# Mutating a minibinder against a DUF3102 domain-containing protein

The target was a DUF3102 domain-containing protein.

Target sequence: MNELQLSNDLTTIETEIKSYQNIAGQSIFEIGRRLKHVKENDLAHGEFGKWLSKINMSRSTARRFIKVADSPELNSPSMANLGTSILYEIATLPEEEREKEHLTSSGEKKTPDEMTQRELQDLKKQLKQRDAFIGCGLFYLQHVKTLYFRKF

Starting binder sequence: GMTDLEILREMFFAYRAENDNGESLDDLLDRFLDEVSQYGLMEVDPADADALYEEQMAEWKAAQ

This is the structural model for those sequences.
């Protein structure tokens, strides 16, 4: 069997696509887990960035994969087709907010897995306003933001 | 006005002054960029994030 013929049955094709979506979702986490392993154990001997270039991966892409892999609860069938960008946005939400419904600016109630990237960014701004007085880290961000707006 | 990379550099400078916990520069940059995303402070082009990594690591190496 040197060449596989695709089915003409839509139910079979739907099942196959769902199976590949699950594999794609799992692959995001297995990539992130491996990148994390290389970085945390210094397997590139201080040359992590150079090693990433060797495998044609930018440093920013690797960071996002690693952040997603730190949240293994996001590796589920219901989230398998969201992609790295959406999973990263969800992984940077506080854990308690990831499964709740939130009111979007359009007036719709959505869970984060139903949101666009823009809606997720808007949610983060709402949560920041709610948590504005938590610790020194947030205080420095408000100072930098003030400087940013003064220059515009 | 300022470029996005220039804005990121100023934000990282302020962040580092108050948030350096003794981790490696690489880990501090990761944490900074993840916090910028977490709080929606600005949209960061991946090319600008990569440029920040490169310039900060080069400056650190030159200071050794």
């Amino acid at each position: 069997m040197n060449e596989l013929q695709l089915s003409n049955d839509l139910t079979t094709i739907e099942t196959e696509i769902k199976s590949y979506q699950n594999i794609a979702g799992q692959s995001i986490f297995e990539i992130g887990r491996r990148l994390k392993h290389v970085k945390e154990n210094d397997l590139a001997h201080g040359e992590f960035g150079k090693w990433l270039s060797k495998i044609n991966m930018s440093r920013s892409t690797a960071r996002r994969f690693i952040k997603v892999a730190d949240s293994p609860e996001l590796n589920s069938p219901s989230m398998a087709n969201l992609g790295t960008s959406i999973l990263y946005e969800i992984a940077t939400l506080p854990e308690e907010e990831r499964e709740k419904e939130h009111l979007t600016s359009s007036g719709e109630k959505k869970t984060p897995d139903e949101m666009t990237q823009r809606e997720l960014q808007d949610l983060k701004k709402q949560l920041k306003q709610r948590d504005a007085f938590i610790g020194c880290g947030l205080f420095y961000l408000q100072h930098v933001k003030t400087l940013y707006f003064r220059k515009f | 006005g300022m470029t996005d990379l220039e804005i990121l550099r100023e934000m990282f400078f302020a962040y580092r002054a108050e948030n350096d916990n003794g981790e490696s520069l690489d880990d501090l940059l990761d944490r900074f960029l993840d916090e910028v995303s977490q709080y929606g402070l600005m949209e960061v082009d991946p090319a600008d994030a990569d440029a920040l990594y490169e310039e900060q690591m080069a400056e650190w190496k030159a200071a050794q």

Every structure and binding outcome described here was predicted by computation, and none was measured.

1. The first variant changed Asp27 to Glu in the binder's second helix, and its predicted affinity showed no real departure from that of the starting design. The mutation kept the negative charge and lengthened the side chain by a methylene group. Neither design could be placed on the target with confidence, so there were no contacts to compare. The starting design remained the baseline, the best design so far and the one on which the next variant was built.

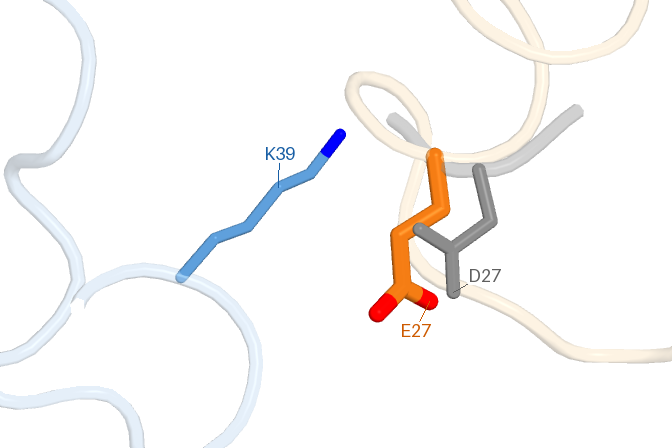
Binder Asp27 to Glu, with the old side chain in gray, the new one in orange and target Lys39 in blue. The close-ups each come from a single predicted structure, whose polar contacts are dashed; the discussion ignores those that don't recur across predictions.

2. Ser37 to Leu, further along the binder's second helix, gave a worse predicted binder. A small hydroxyl-bearing side chain became a larger hydrophobic one that cannot form hydrogen bonds. The position may have preferred a polar residue, but the binding mode was uncertain both before and after, and no contact could support that idea. Ser37 stayed in the baseline.

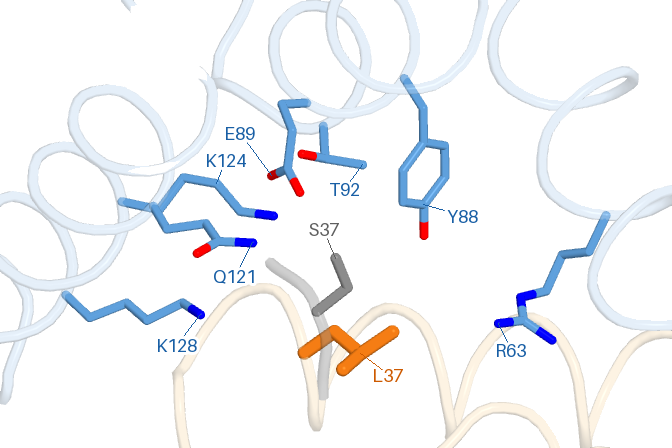
Binder Ser37 to Leu, shown with target residues including Tyr88, Glu89, Thr92 and Lys124.

3. Taken on its own, Tyr53 to Phe in the binder's third helix appeared to disfavor binding in the prediction. This mutation preserved the aromatic ring and removed only its hydroxyl, which suggested that the hydroxyl was useful. With neither design settling into a reliable position on the target, its role could not be traced to any partner. The mutation was dropped.

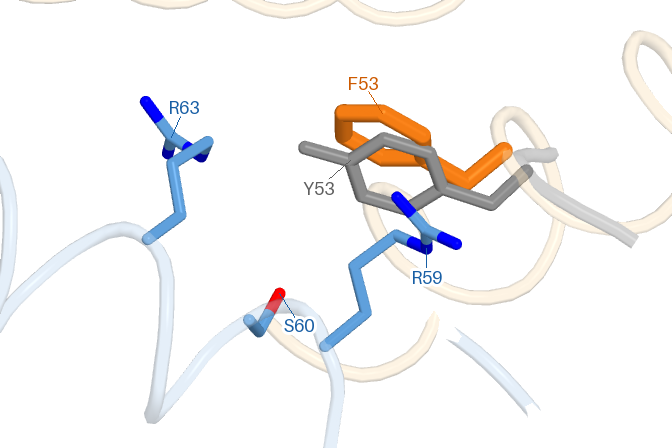
Binder Tyr53 to Phe, shown with target Arg59, Ser60 and Arg63.

4. When the binder carried Gln38 to Arg in its second helix, its predicted affinity for the target rose. The glutamine design had lacked a dependable binding mode, whereas this variant adopted one, with Arg38 lying against target Thr92 and Pro94, where a helix runs into a loop. Arginine is known for its charge, but its long stem and flat guanidinium group also make good packing surfaces. Since it formed no salt bridge here, that reach and shape were plausibly what helped. This variant became the baseline.

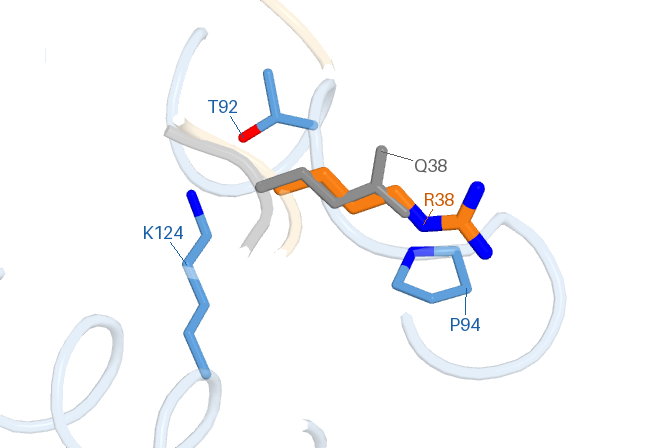
Binder Gln38 to Arg, shown with target Thr92, Pro94 and Lys124.

5. Tyr15 to Phe, in the binder's first helix, was expected to make binding neither stronger nor weaker. Tyr15 had rested against target Leu141. In the variant the binder shifted, and Phe15 had no consistent partner on the target. Losing that contact at no apparent cost suggested that it had contributed little, so a residue that touches the target need not be one that holds the complex together. The baseline kept Tyr15.

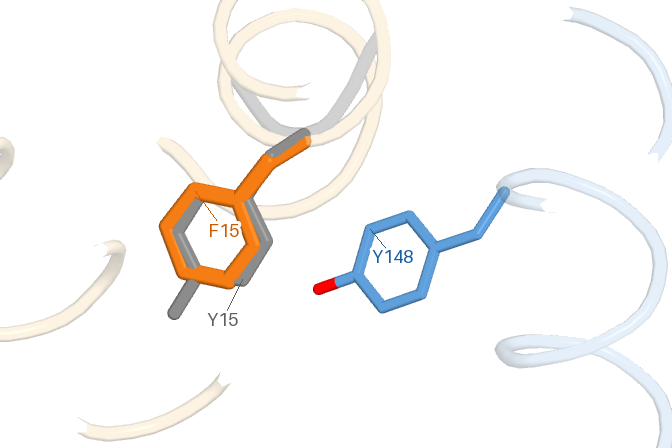
Binder Tyr15 to Phe, with the old binder overlaid on the new pose and target Tyr148 drawn.

6. Tyr53 to Phe was tried again, now in the binder carrying Arg38, and predicted affinity declined steeply from the baseline. Tyr53 had been packed against target Arg59, and with phenylalanine the complex was no longer well defined. Either ring should be able to lie against an arginine, so that contact alone did not explain the loss. The result again pointed to the hydroxyl, perhaps because a polar ring edge suited this charged patch. Tyr53 was retained.

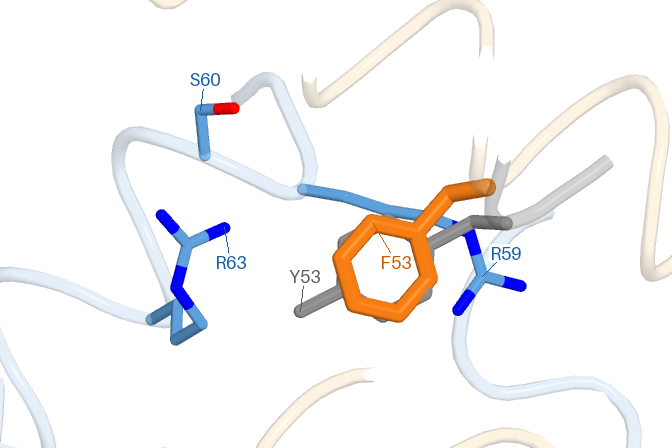
Tyr53 to Phe in the Arg38 binder, shown with target Arg59, Ser60 and Arg63.

7. Asp50 to Ser, in the binder's third helix, produced a far worse binder by prediction. Asp50 had hydrogen-bonded to the backbone of target Arg59 and Ser60, while the serine variant could not be positioned reliably. Those target residues begin a helix, where exposed backbone NH groups and a partial positive charge tend to welcome a carboxylate. Serine, being shorter and neutral, probably could not fill that role. The baseline was unchanged.

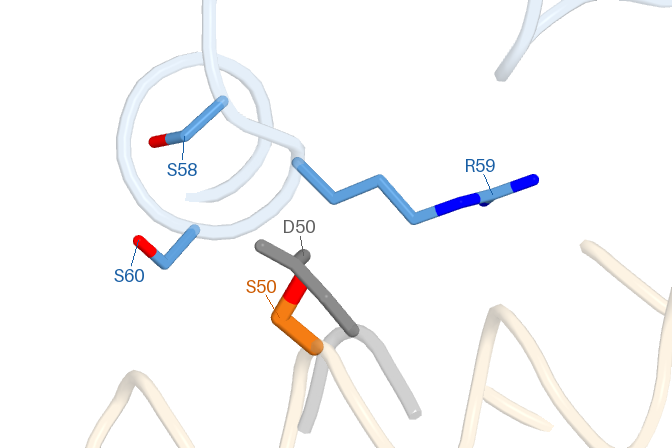
Binder Asp50 to Ser, shown with target Ser58, Arg59 and Ser60.

8. By itself, Ser37 to Asn in the binder's second helix appeared to favor modelled binding. Serine had nestled against target Tyr88 and Thr92 and hydrogen-bonded to target Lys124 through both side chain and backbone. Asparagine gave up the backbone bond, kept the rest and added hydrogen bonds to target Glu89 and Thr92. Its amide can both donate and accept, which likely suited this mixed polar site in a way that leucine had not. Binder Glu35 also gained contact with target Leu138. Asn37 joined Arg38 in the baseline.

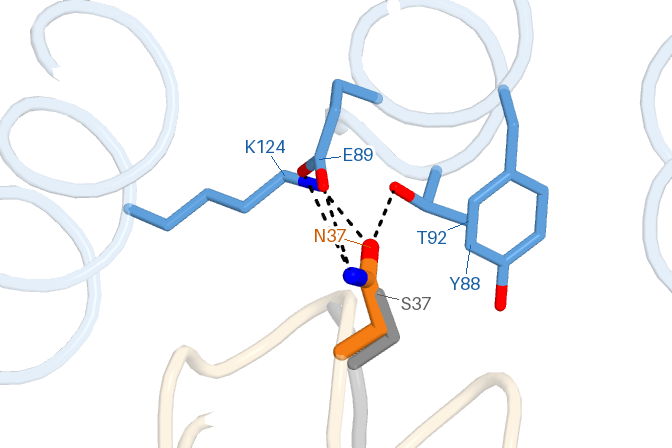
Binder Ser37 to Asn, shown with target Tyr88, Glu89, Thr92 and Lys124.

9. With Met57 to Phe in its third helix, the binder's computed affinity rose. Methionine had made no lasting contact with the target, but phenylalanine lay against target Arg59, and aromatic rings generally pair well with arginine. The binder also moved. Its Asp50 gained a hydrogen bond to target Ser58, and its Asp26 traded a salt bridge with target Lys39 for packing. Binder Tyr15 left target Leu141, and binder Asp30 lost a salt bridge to target Arg59. The benefit may therefore have come from the rearrangement as well as the ring. Phe57 was carried forward.

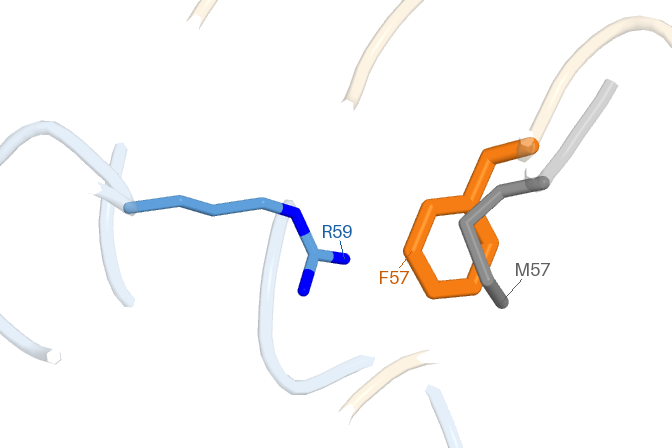
Binder Met57 to Phe, shown with target Arg59.

10. There was reason to expect that Asp26 to Tyr, in the binder's second helix, made binding much weaker. Aspartate had touched target Lys39 and formed a salt bridge with target Arg59, whereas tyrosine only leaned on that arginine. Binder Phe57 lost its own contact with the same residue, although binder Asp30 regained its salt bridge. A likely reading was that the mutation removed a useful charge and introduced a ring that competed with Phe57. The variant was set aside.

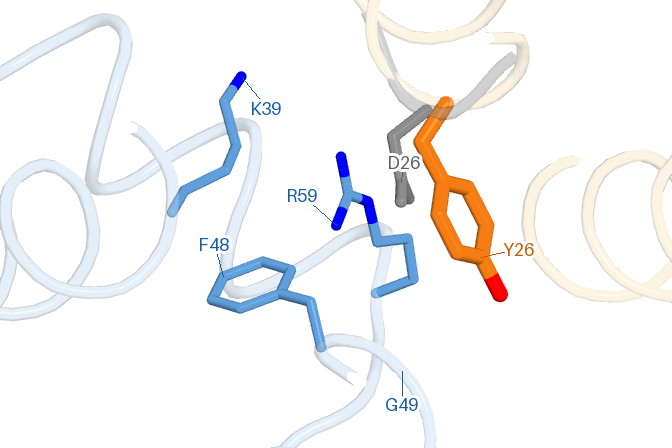
Binder Asp26 to Tyr, shown with target Lys39, Phe48, Gly49 and Arg59.

11. For Glu43 to Pro, in the loop between the binder's second and third helices, the affinity prediction was a large decline from the baseline. Glu43 had formed a salt bridge with target Arg118 and lain against target Gln121. Proline maintained neither contact, and the binder shifted, bringing its Tyr39 against target Leu138. Losing the charge pair probably mattered, and proline's restricted backbone may also have reshaped the loop. Glu43 stayed.

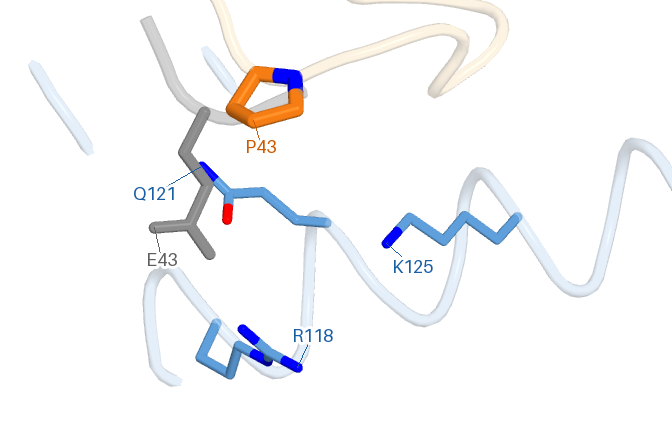
Binder Glu43 to Pro, shown with target Arg118, Gln121 and Lys125.

12. Asp26 to Glu, in the binder's second helix, yielded a better predicted binder. Glutamate preserved the salt bridge with target Arg59 while its packing moved from target Lys39 to target Phe48. Binder Tyr53 also gained contact with target Ser60. Set beside the tyrosine variant, this suggested that the position could use extra length provided that the side chain stayed slender and acidic. Glu26 entered the baseline.

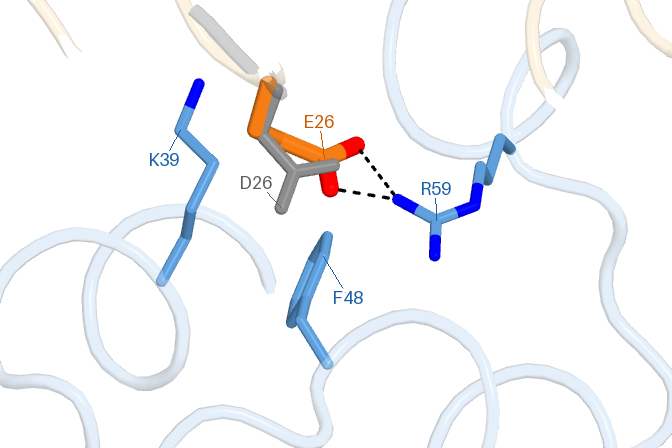
Binder Asp26 to Glu, shown with target Lys39, Phe48 and Arg59.

13. Considered alone, Asp50 to Asn in the binder's third helix appeared to disfavor predicted binding. The binder shifted, yet asparagine made the same hydrogen bonds as aspartate, to target Ser58 and the backbone of target Ser60. The contacts thus did not account for the decline. Because the two side chains are nearly the same size, the likeliest cause was the loss of negative charge at the start of the target helix. Asp50 was kept.

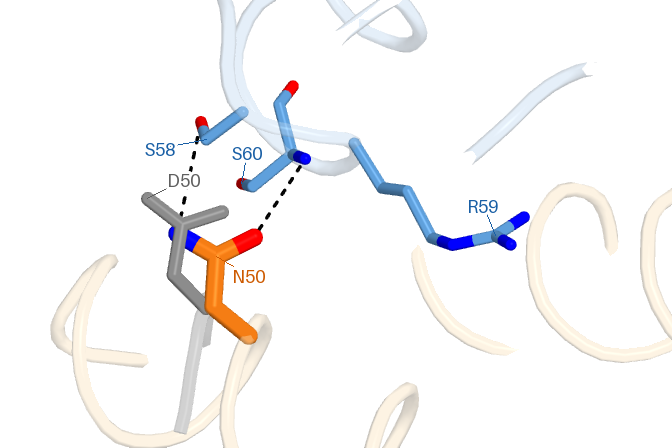
Binder Asp50 to Asn, shown with target Ser58, Arg59 and Ser60.

14. When the binder instead carried Asp50 to Gln, its modelled affinity fell sharply. Aspartate's hydrogen bonds to target Ser58 and Ser60 gave way to a complex with no trustworthy arrangement. Glutamine is neutral like asparagine, but also longer. Together, the variants at this position suggested that both charge and length mattered: removing the charge was costly, and removing it with a shorter or longer side chain was costlier still. The baseline again kept Asp50.

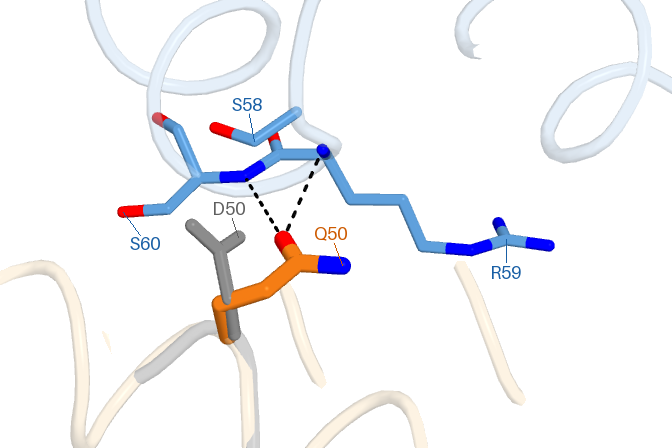
Binder Asp50 to Gln, shown with target Ser58, Arg59 and Ser60.

15. Tyr53 to Trp, in the binder's third helix, was expected to make binding far weaker. In this baseline, Tyr53 sat against target Arg59 and Ser60 and hydrogen-bonded to target Arg63. The tryptophan variant had no well-determined binding mode. An indole is bulkier than a phenol, and its NH cannot replace the hydroxyl as an acceptor for arginine. Since phenylalanine also lacks that oxygen, the site seemed to call for tyrosine's particular combination of ring and hydroxyl. Tyr53 remained.

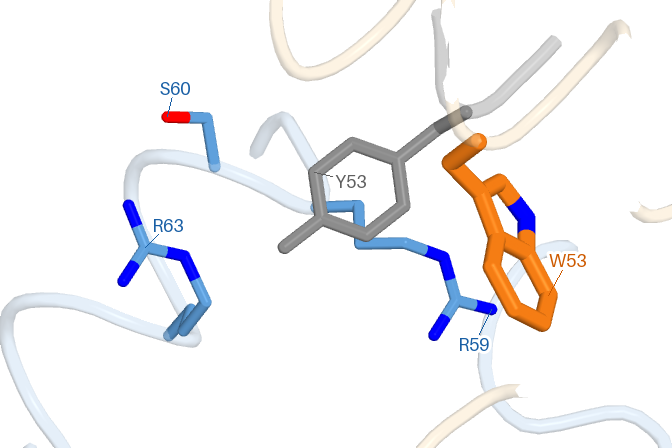
Binder Tyr53 to Trp, shown with target Arg59, Ser60 and Arg63.

16. For Asn19 to Val, in the binder's first helix, computed affinity showed a large decline from the baseline. Neither residue engaged the target consistently, and the contact that disappeared lay elsewhere, between binder Glu26 and target Phe48. This did little to explain so large a change. Valine branches close to the backbone and may have disturbed the binder's own structure, but that was only a possibility. The mutation was not adopted.

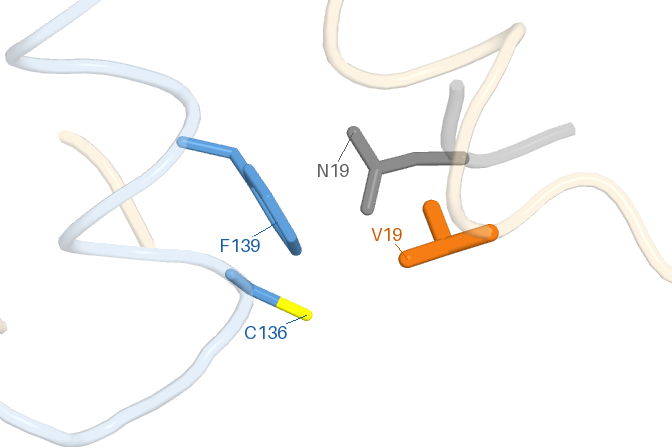
Binder Asn19 to Val, shown with target Cys136 and Phe139.

17. Leu33 to Ser, in the binder's second helix, made for a much worse binder in the prediction. Leucine had pressed against target Arg63, and with serine the binder's placement became uncertain. An arginine has a hydrocarbon stem that a hydrophobic neighbor can cover, and serine was probably too small and polar to do so. It also favors helices less than leucine does, which could have added to the loss. Leu33 was retained.

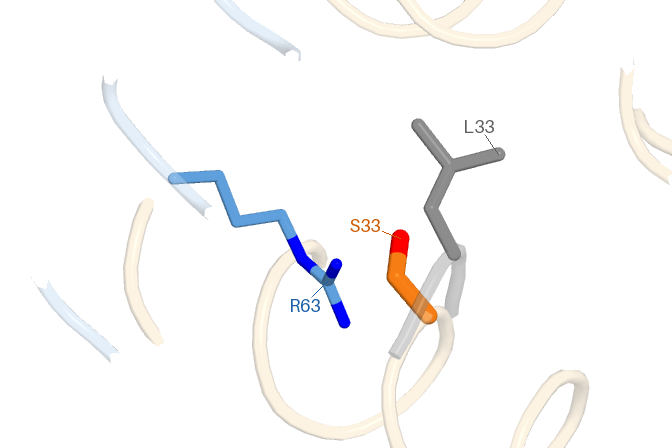
Binder Leu33 to Ser, shown with target Arg63.

18. Taken on its own, Asn37 to Asp in the binder appeared to strongly disfavor modelled binding. Aspartate stayed against target Tyr88, hydrogen-bonded to it and gained a salt bridge with target Arg63. However, the side-chain hydrogen bonds to target Glu89, Thr92 and Lys124 were gone, with only a backbone bond to that lysine in their place. Elsewhere, binder Glu26 left target Phe48, binder Asp34 left target Lys67, and binder Glu43 lost its salt bridge to target Arg118. Replacing a donor with a negative charge near target Glu89 plausibly unsettled the wider interface. Asn37 stayed.

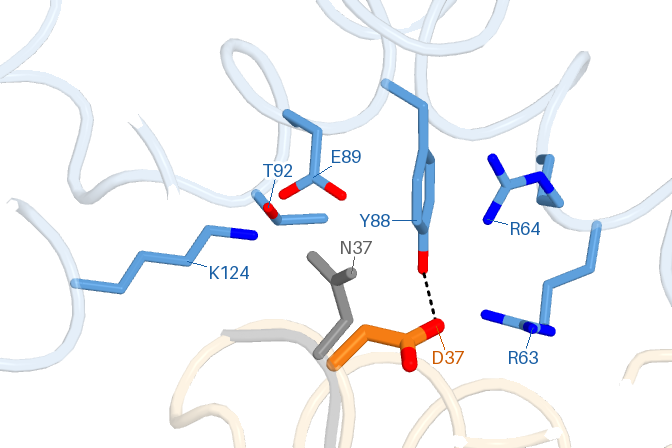
Binder Asn37 to Asp, shown with target Arg63, Arg64, Tyr88, Glu89, Thr92 and Lys124.

19. Once the binder carried Asp34 to Met in its second helix, its predicted affinity fell a long way. Asp34 had lain against target Arg63 and Lys67, forming a salt bridge with the arginine and a hydrogen bond with target Tyr88. The methionine variant found no dependable position on the target. Methionine offers packing surface but cannot reproduce a carboxylate's polar interactions, which was the probable reason for the loss. The baseline kept Asp34.

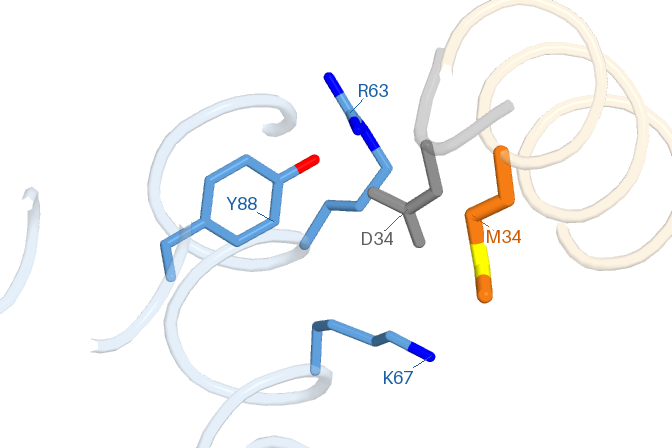
Binder Asp34 to Met, shown with target Arg63, Lys67 and Tyr88.

The best design overall combined Gln38 to Arg, Ser37 to Asn, Met57 to Phe and Asp26 to Glu. It was predicted to bind far better than the starting design, and its interface was modelled with confidence.

Final binder sequence: GMTDLEILREMFFAYRAENDNGESLEDLLDRFLDEVNRYGLMEVDPADADALYEEQFAEWKAAQ

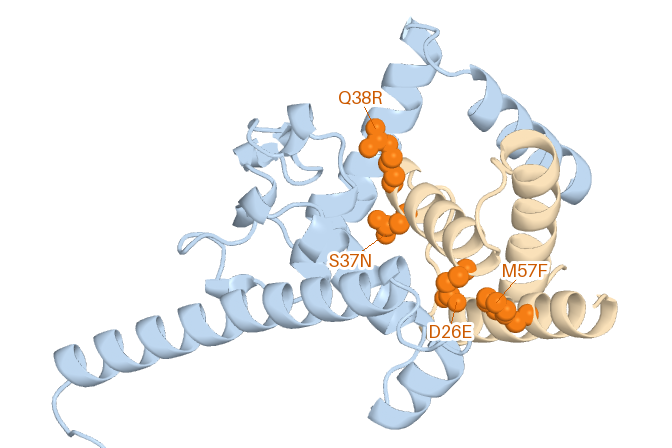
The whole final complex, with the target in pale blue, the binder in pale orange and the side chains that differ from the start as orange spheres.

The predictions favored a binder that met the target's basic patch around Arg59 and Arg63 with both acidic and packing side chains. On the binder's second helix, that meant glutamate at 26, leucine at 33 and aspartate at 34. On its third helix, it meant aspartate at 50 to meet the start of a target helix, tyrosine at 53 to pack and hydrogen-bond, and phenylalanine at 57 to lie against target Arg59. Around target Thr92, they favored the neutral amide of asparagine at binder position 37 and the long side chain of arginine at 38. In the binder's loop, they favored glutamate at 43, opposite target Arg118.

Other contacts in the final model were tested little or not at all. Binder Asp27 and Asp30 paired with target Lys39, while binder Ile7, Glu10, Met11, Tyr39 and Leu41 met the target's stretch from Tyr140 to Lys151.

The predictions disfavored replacing the acids at binder positions 26, 34, 43 and 50 with the neutral residues tried, exchanging Tyr53 for another aromatic, shrinking Leu33 to serine, or placing leucine or aspartate at 37. They also disfavored valine at 19, although that position had no regular contact with the target. Above all, they favored negative charge of the right reach at particular sites, with a neutral side chain at 37 that could both donate and accept hydrogen bonds.